The target is tetratricopeptide repeat protein 28 from Osteoglossocephalai, and the stretch used here may be one domain of it. Tetratricopeptide repeats are paired helices that often serve as docking surfaces for other proteins.

Target sequence: MKLDKSPFVVVSVIGQELLTASHQGASVVVLEAALKIGTCSLKLRGSVFSALSSAYWSLGNTEKSISYMQQDLEVAKTLGEQELDTCE

The binder is a nanobody, a single antibody domain that reaches its target mainly through three loops, CDR1, CDR2 and CDR3. Both chains are numbered sequentially from their first residue as shown.

Starting binder: EVQLVESGGGLVQTGDSLRLSCAASGSTSGINYMAWFRQAPGKQRELVARVYLGGLTVYADFAKVRFTISRDTAKQTVYLQMSSLRPEDTAVYYCAVRDFLGYYWGQGTQVTVSS

Structure prediction before any mutation:
Amino acid sequence: MKLDKSPFVVVSVIGQELLTASHQGASVVVLEAALKIGTCSLKLRGSVFSALSSAYWSLGNTEKSISYMQQDLEVAKTLGEQELDTCE
Amino acid sequence: EVQLVESGGGLVQTGDSLRLSCAASGSTSGINYMAWFRQAPGKQRELVARVYLGGLTVYADFAKVRFTISRDTAKQTVYLQMSSLRPEDTAVYYCAVRDFLGYYWGQGTQVTVSS
């Protein structure tokens, strides 16, 4: 299964594109929906955390931004930078 | 795919300043954050700093006072301004980017701080 075609990936990419276009409010709605869909990939879940952290920071919700940033940092620590994802 | 070109490393003396640069090219529209890591001989690679889209920054404890990360989004370039350098800062410094689907690394630039 290719990760770029999963429902999680499709929804998350849309959320990322909204963030890049400075539609932060729509972005957080879409990205949080992606988290509800879920993924077995810790690396991809970390990508959604990092995007949510950026989006909430721009929205002024520093509490949620920092919470997602901390989750993103925990993912990076768990993966050890060079470890491969276990989900295929 | 993202390609990274690092520059700015070199040999400096204790107390000097040095600015590292890393330019990202390729499919850069999806980059969530850009970061600097370092690896001293015989040690594990460690985060120095990262900067998120939107401007949130995160620093390792050793870097909080002496180093500043910044990002030029138009050029897709990340900088690390290092001040008051010490011999323990000697390491290979790696640029990294997180895009949505992957994590990309530069080849590294050597920073050597002599006593």

The site is mostly helical and mixed in character. Target residues V13, L19, W57, M69 and L73 offer greasy surface, S47, S50, S53 and S54 form a small polar strip, Q16 can hydrogen-bond, and D72 brings negative charge. In the starting pose, binder CDR1 sits near Q16 and S50, CDR2 near W57, M69 and D72, and CDR3 near S12, V13 and S47. All structures and binding outcomes here come from computation; none has been measured in a laboratory.

The first variant combines four replacements, G30->D/R50->Y/L56->S/R98->E. It is far less likely to bind than the starting design, by the model, so the start remains the running best. In the start, R50 and R98 both form salt bridges with target D72, and L56 lies against W57 and M69. The variant has no reliable pose, so its new contacts are unknown. Losing two positive charges beside D72 probably hurts, but the four replacements cannot be separated.

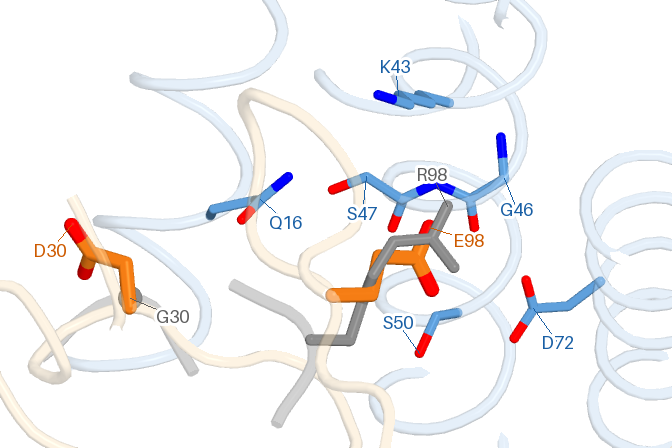
R98->E and G30->D, with the old side chains in gray, the new ones in orange and target residues Q16, K43, G46, S47, S50 and D72 in blue. The close-ups each come from a single predicted structure, whose polar contacts are dashed; the discussion ignores those that don't recur across predictions.

The next variant is Y52->F, in CDR2. It brings a large predicted loss, and the running best stands. Y52 touches target S50, S53 and M69 and hydrogen-bonds to D72. Phenylalanine keeps the ring but has no hydroxyl, so the likely cost is that bond to D72. The model settles on no dependable pose that could confirm this.

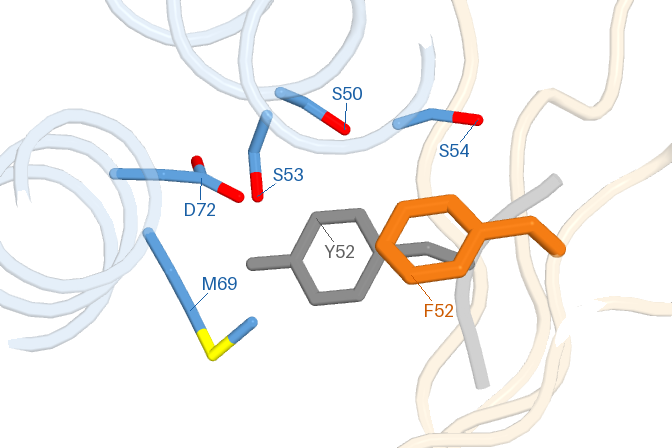
Y52->F beside target residues S50, S53, S54, M69 and D72.

L56->Y changes another CDR2 residue, one that rests on target W57 and M69. The replacement is predicted to be strongly deleterious, and the running best is unchanged. Tyrosine is larger and more polar than leucine, and may not fit the space L56 fills in this pose. With no trustworthy new pose, that remains a guess.

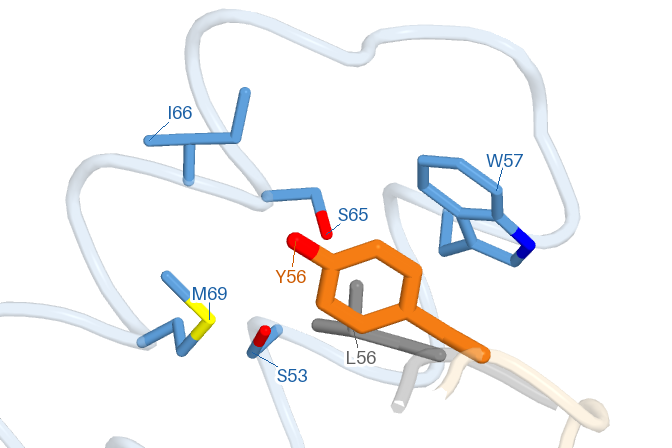
L56->Y beside target residues S53, W57, S65, I66 and M69.

G30->P is a replacement in CDR1. The variant is expected to be a much weaker binder, and it is set aside. G30 makes only marginal contact with target Q16, so lost contacts do not explain the result. Proline is far more rigid than glycine, and a plausible inference is that it disturbs the shape of the loop.

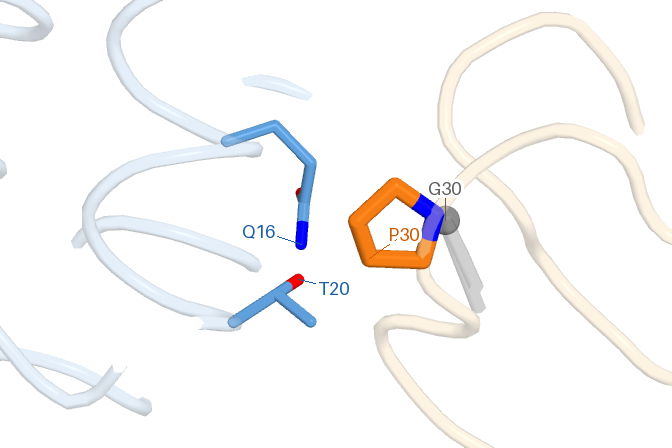
G30->P laid onto the earlier design's pose, near target residues Q16 and T20.

L56->I returns to the CDR2 position facing W57 and M69. By the model it is far less likely to bind, so leucine stays in the running best. Isoleucine is as greasy as leucine and about the same size, so hydrophobicity alone does not account for the drop. The difference may lie in side-chain shape, though no reliable pose is available to show it.

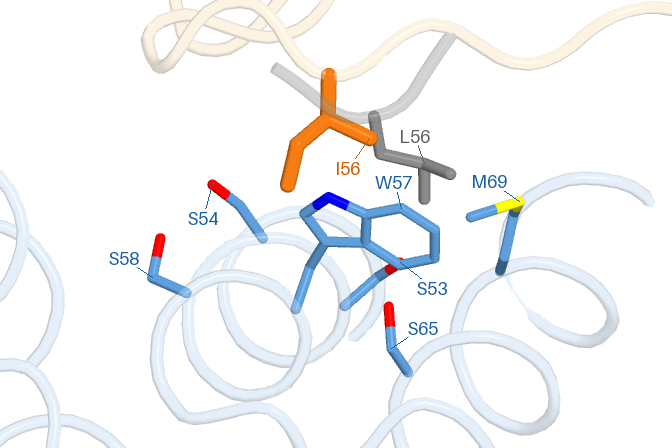
L56->I beside target residues S53, S54, W57, S58, S65 and M69.

N32->G strips the side chain from a CDR1 residue. A large predicted loss follows, and N32 is kept. Its side chain hydrogen-bonds to target Q16 and to the backbone of S47, and also touches A51. Glycine can offer none of these side-chain contacts, which is the likely reason for the fall.

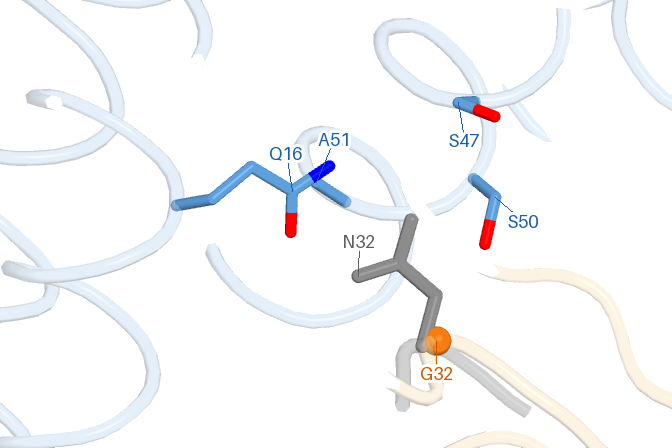
N32->G beside target residues Q16, S47, S50 and A51.

L56->S puts a small polar residue opposite W57 and M69. It is predicted to be severely deleterious, and the running best does not change. Serine has little greasy surface to offer those two target side chains, a probable cause here. The same replacement was among the four in the first variant, so it may have contributed to that loss too.

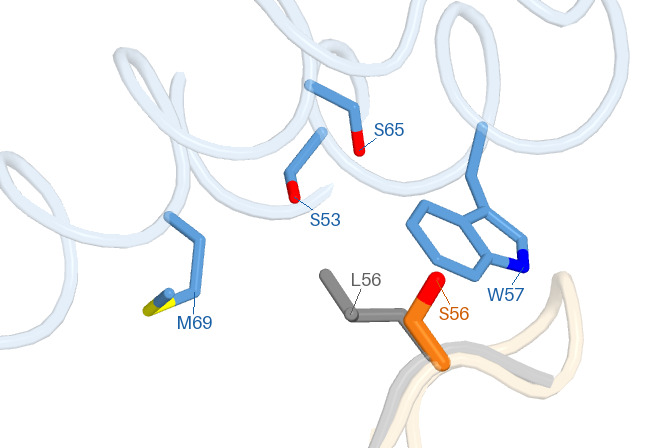
L56->S laid onto the earlier design's pose, near target residues S53, W57, S65 and M69.

Another variant carries four replacements, Y52->H/L53->N in CDR2 and D99->N/F100->Y in CDR3. It is expected to bind far more weakly, and none of the four is carried forward. Before the change, Y52 bonds to D72, L53 lies on L19, and F100 sits among S12, V13, L44 and S47, while D99 only grazes S47. Added polarity at 53 and 100, where the target is partly greasy, may be unfavorable, but no single replacement can be blamed.

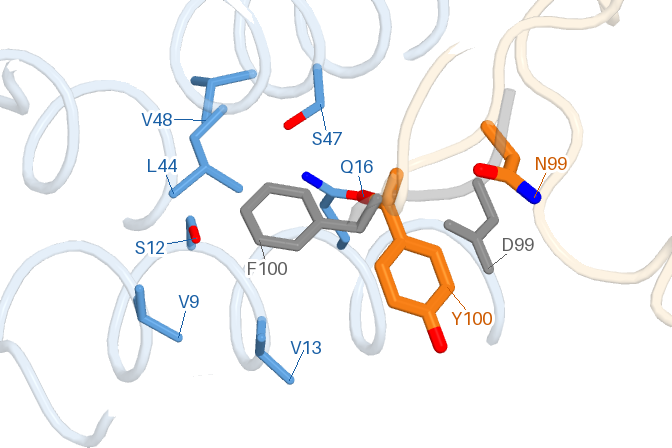
F100->Y and D99->N beside target residues V9, S12, V13, Q16, L44, S47 and V48.

L56->V shortens the CDR2 side chain that touches W57 and M69. The model again gives a much lower likelihood of binding, and leucine is retained. Valine is greasy but smaller, so it may fill the space less well. In this pose, isoleucine, valine, serine and tyrosine have now all failed to replace leucine.

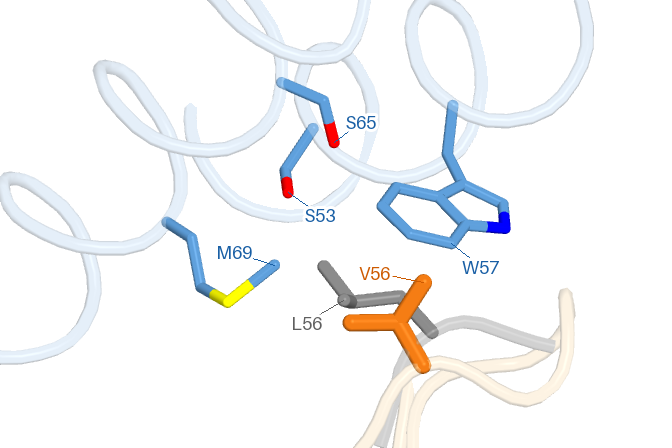
L56->V beside target residues S53, W57, S65 and M69.

F100->I replaces an aromatic CDR3 residue with a smaller, branched one. It is more likely to bind, by the model, and becomes the running best. F100 touches target S12, V13, L44 and S47; I100 touches S12, Q16, S47 and V48. The backbone hydrogen bond to S47 survives. A compact greasy side chain seems to suit this spot, while the wider ring is not required.

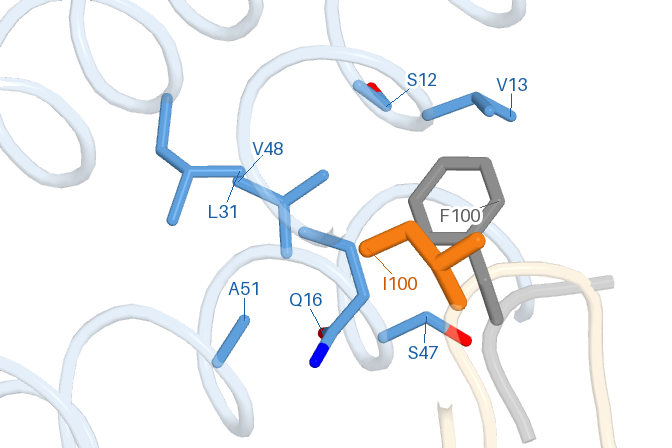
F100->I beside target residues S12, V13, Q16, L31, S47, V48 and A51.

N32->F, now tested alongside I100, is a predicted loss, plain but not drastic, and N32 stays. The ring still rests on target S50 and A51, but the side-chain hydrogen bond to Q16 is gone. Elsewhere, R98 loses its contact with S47 and D99 its backbone bond there, while the backbone of I100 gains a bond to Q16. Phenylalanine cannot replace the polar amide, which is the likeliest weakness.

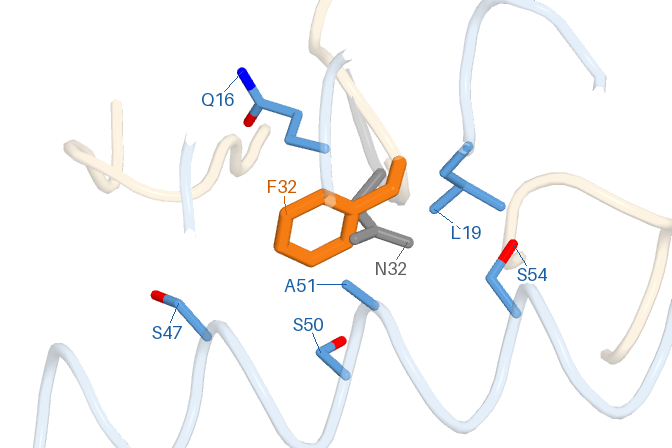
N32->F beside target residues Q16, L19, S47, S50, A51 and S54.

L53->V trims a greasy CDR2 side chain. It is predicted to be beneficial, and the running best now carries V53 with I100. L53 lies against target L19; V53 reaches both L19 and T20. N32 gains a hydrogen bond to S50 and the backbone of I31 one to Q16, but R50 gives up its salt bridge with D72. The smaller side chain may allow a better overall fit, though the contacts alone do not settle why.

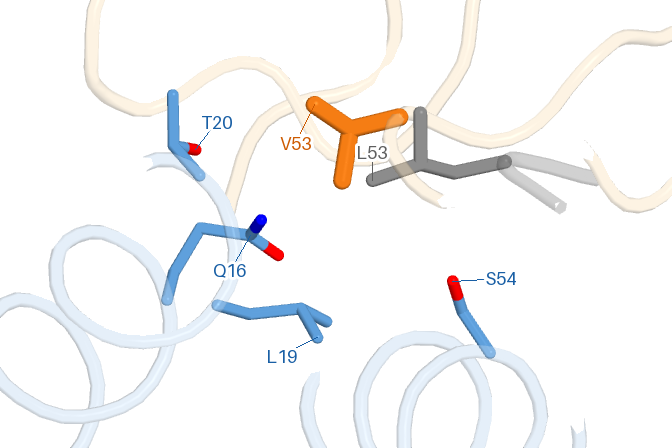
L53->V beside target residues Q16, L19, T20 and S54.

The next variant joins four replacements, Y33->K/L56->Y/R98->Y/Y103->S. It is expected to be a stronger binder, and all four are carried forward. The pose shifts. K33 now forms a salt bridge with target D72, where Y33 merely brushed S50, and Y56 hydrogen-bonds to S65 while resting on I66 and M69. R98 had its own salt bridge with D72; Y98 has no steady partner, and S103 only skims K43. K33 may take over the charge pairing, but the gain belongs to the set.

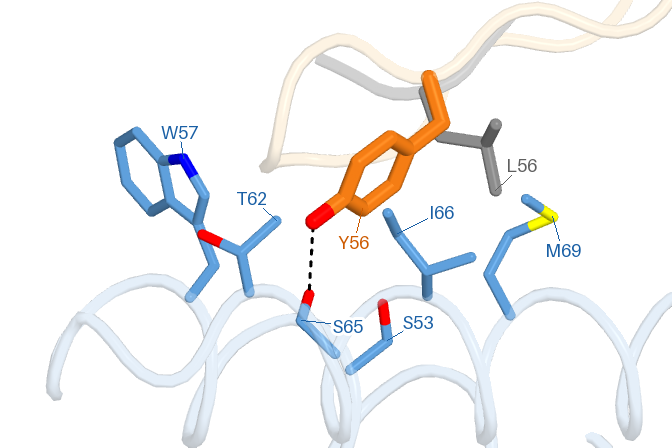
L56->Y, with the old binder laid onto the new pose, beside target residues S53, W57, T62, S65, I66 and M69.

R50->F is a further CDR2 replacement. It brings a large predicted loss and is dropped. R50 has only slight contact with L73 and A76 in this pose, and F50 rests on A76. Meanwhile K33 loses its packing against S50 and D72, and Y56 trades its bond to S65 for contact with W57. Removing a positive charge near D72 may matter, but these changes explain only part of so large a drop.

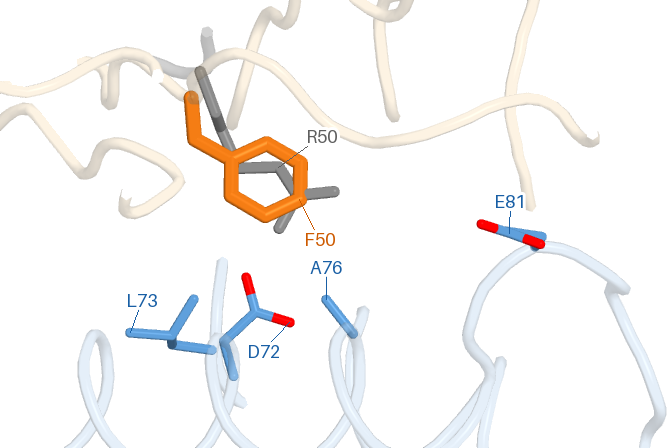
R50->F beside target residues D72, L73, A76 and E81.

V58->A shrinks a CDR2 side chain that touches target L73. It is predicted to be neutral, so the running best keeps V58. Alanine still meets L73, and no other contact is noted as changing. The extra bulk of valine seems to add little here.

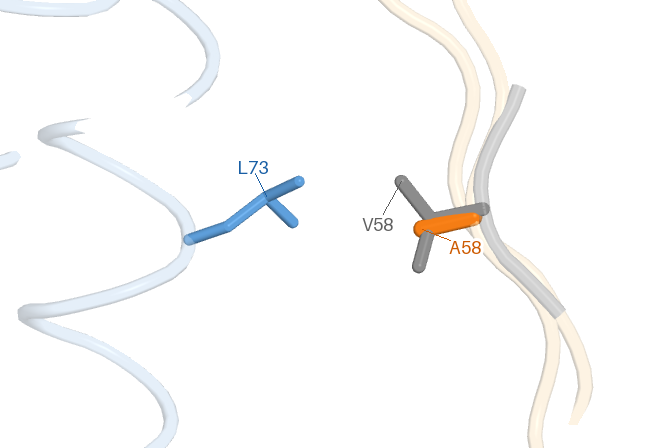
V58->A beside target residue L73.

Y52->H revisits the CDR2 residue that touches S50, M69 and D72 and hydrogen-bonds to D72. The variant is much less likely to bind, by the model, and Y52 remains. Histidine is aromatic and can hydrogen-bond, but it is smaller and more polar, and probably covers the greasy part of this patch less well. No dependable pose shows what it does instead.

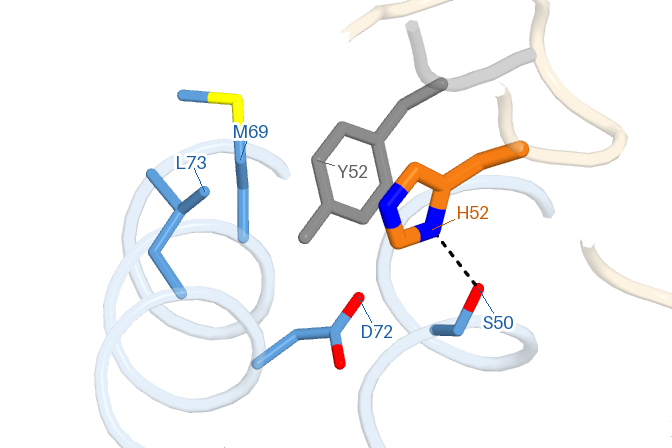
Y52->H beside target residues S50, M69, D72 and L73.

Y52->W places a larger aromatic residue at the same position. It is a predicted gain, and W52 joins the running best. W52 keeps the contacts with S50, M69 and D72, keeps the hydrogen bond to D72, and adds contact with L73. Y98 now bonds to target E83, and R45 in the framework bonds to the backbone of E81. Broad greasy surface combined with a polar group probably suits this mixed patch.

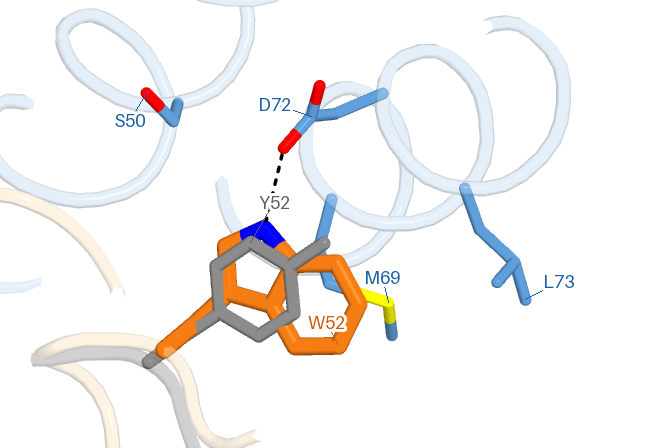
Y52->W beside target residues S50, M69, D72 and L73.

This last variant is the overall best, and it is predicted to be a far stronger binder than the start. It carries Y33->K, Y52->W, L53->V, L56->Y, R98->Y, F100->I and Y103->S.

Final binder: EVQLVESGGGLVQTGDSLRLSCAASGSTSGINKMAWFRQAPGKQRELVARVWVGGYTVYADFAKVRFTISRDTAKQTVYLQMSSLRPEDTAVYYCAVYDILGSYWGQGTQVTVSS

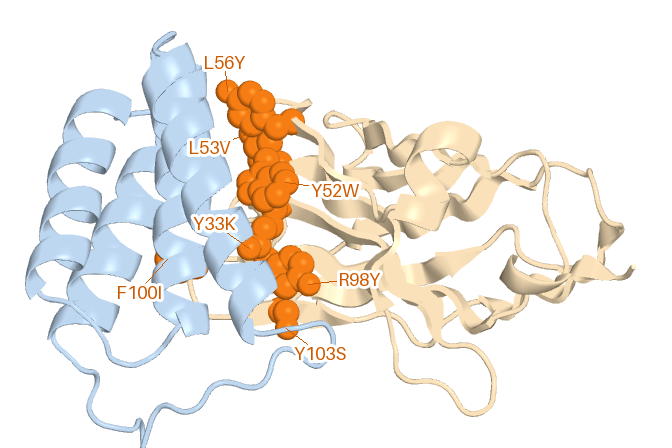
The whole final complex, with the target in pale blue, the binder in pale orange and the side chains that differ from the start as orange spheres.

For this target, the predictions favor a binder that pairs polar and charged groups with Q16 and D72 while covering the greasy surface around them. Position 52 is the clearest case: it wants a large aromatic side chain that also hydrogen-bonds to D72. Tryptophan does best, tyrosine serves, and phenylalanine and histidine are to be avoided. Position 32 wants asparagine, whose amide reaches Q16; glycine and phenylalanine both lose ground.

Position 100 favors compact, greasy isoleucine against S12, V13 and V48, and position 53 favors valine. The polar replacements at these two positions failed only as part of a set, so the case against them is weaker. Position 56 depends on the pose: leucine beat every single replacement at first, yet tyrosine, bonded to S65, belongs to the later, better set. Lysine at 33, facing D72, and tyrosine at 98, near E83, share that uncertainty, because neither was tested alone.

Arginine at 50 is best kept, even though its contacts in the later pose are slight, and proline at 30 is best avoided. Position 58 tolerates either valine or alanine. Negative charge facing D72 looks unwise on chemical grounds, though glutamate at 98 was tried only in company.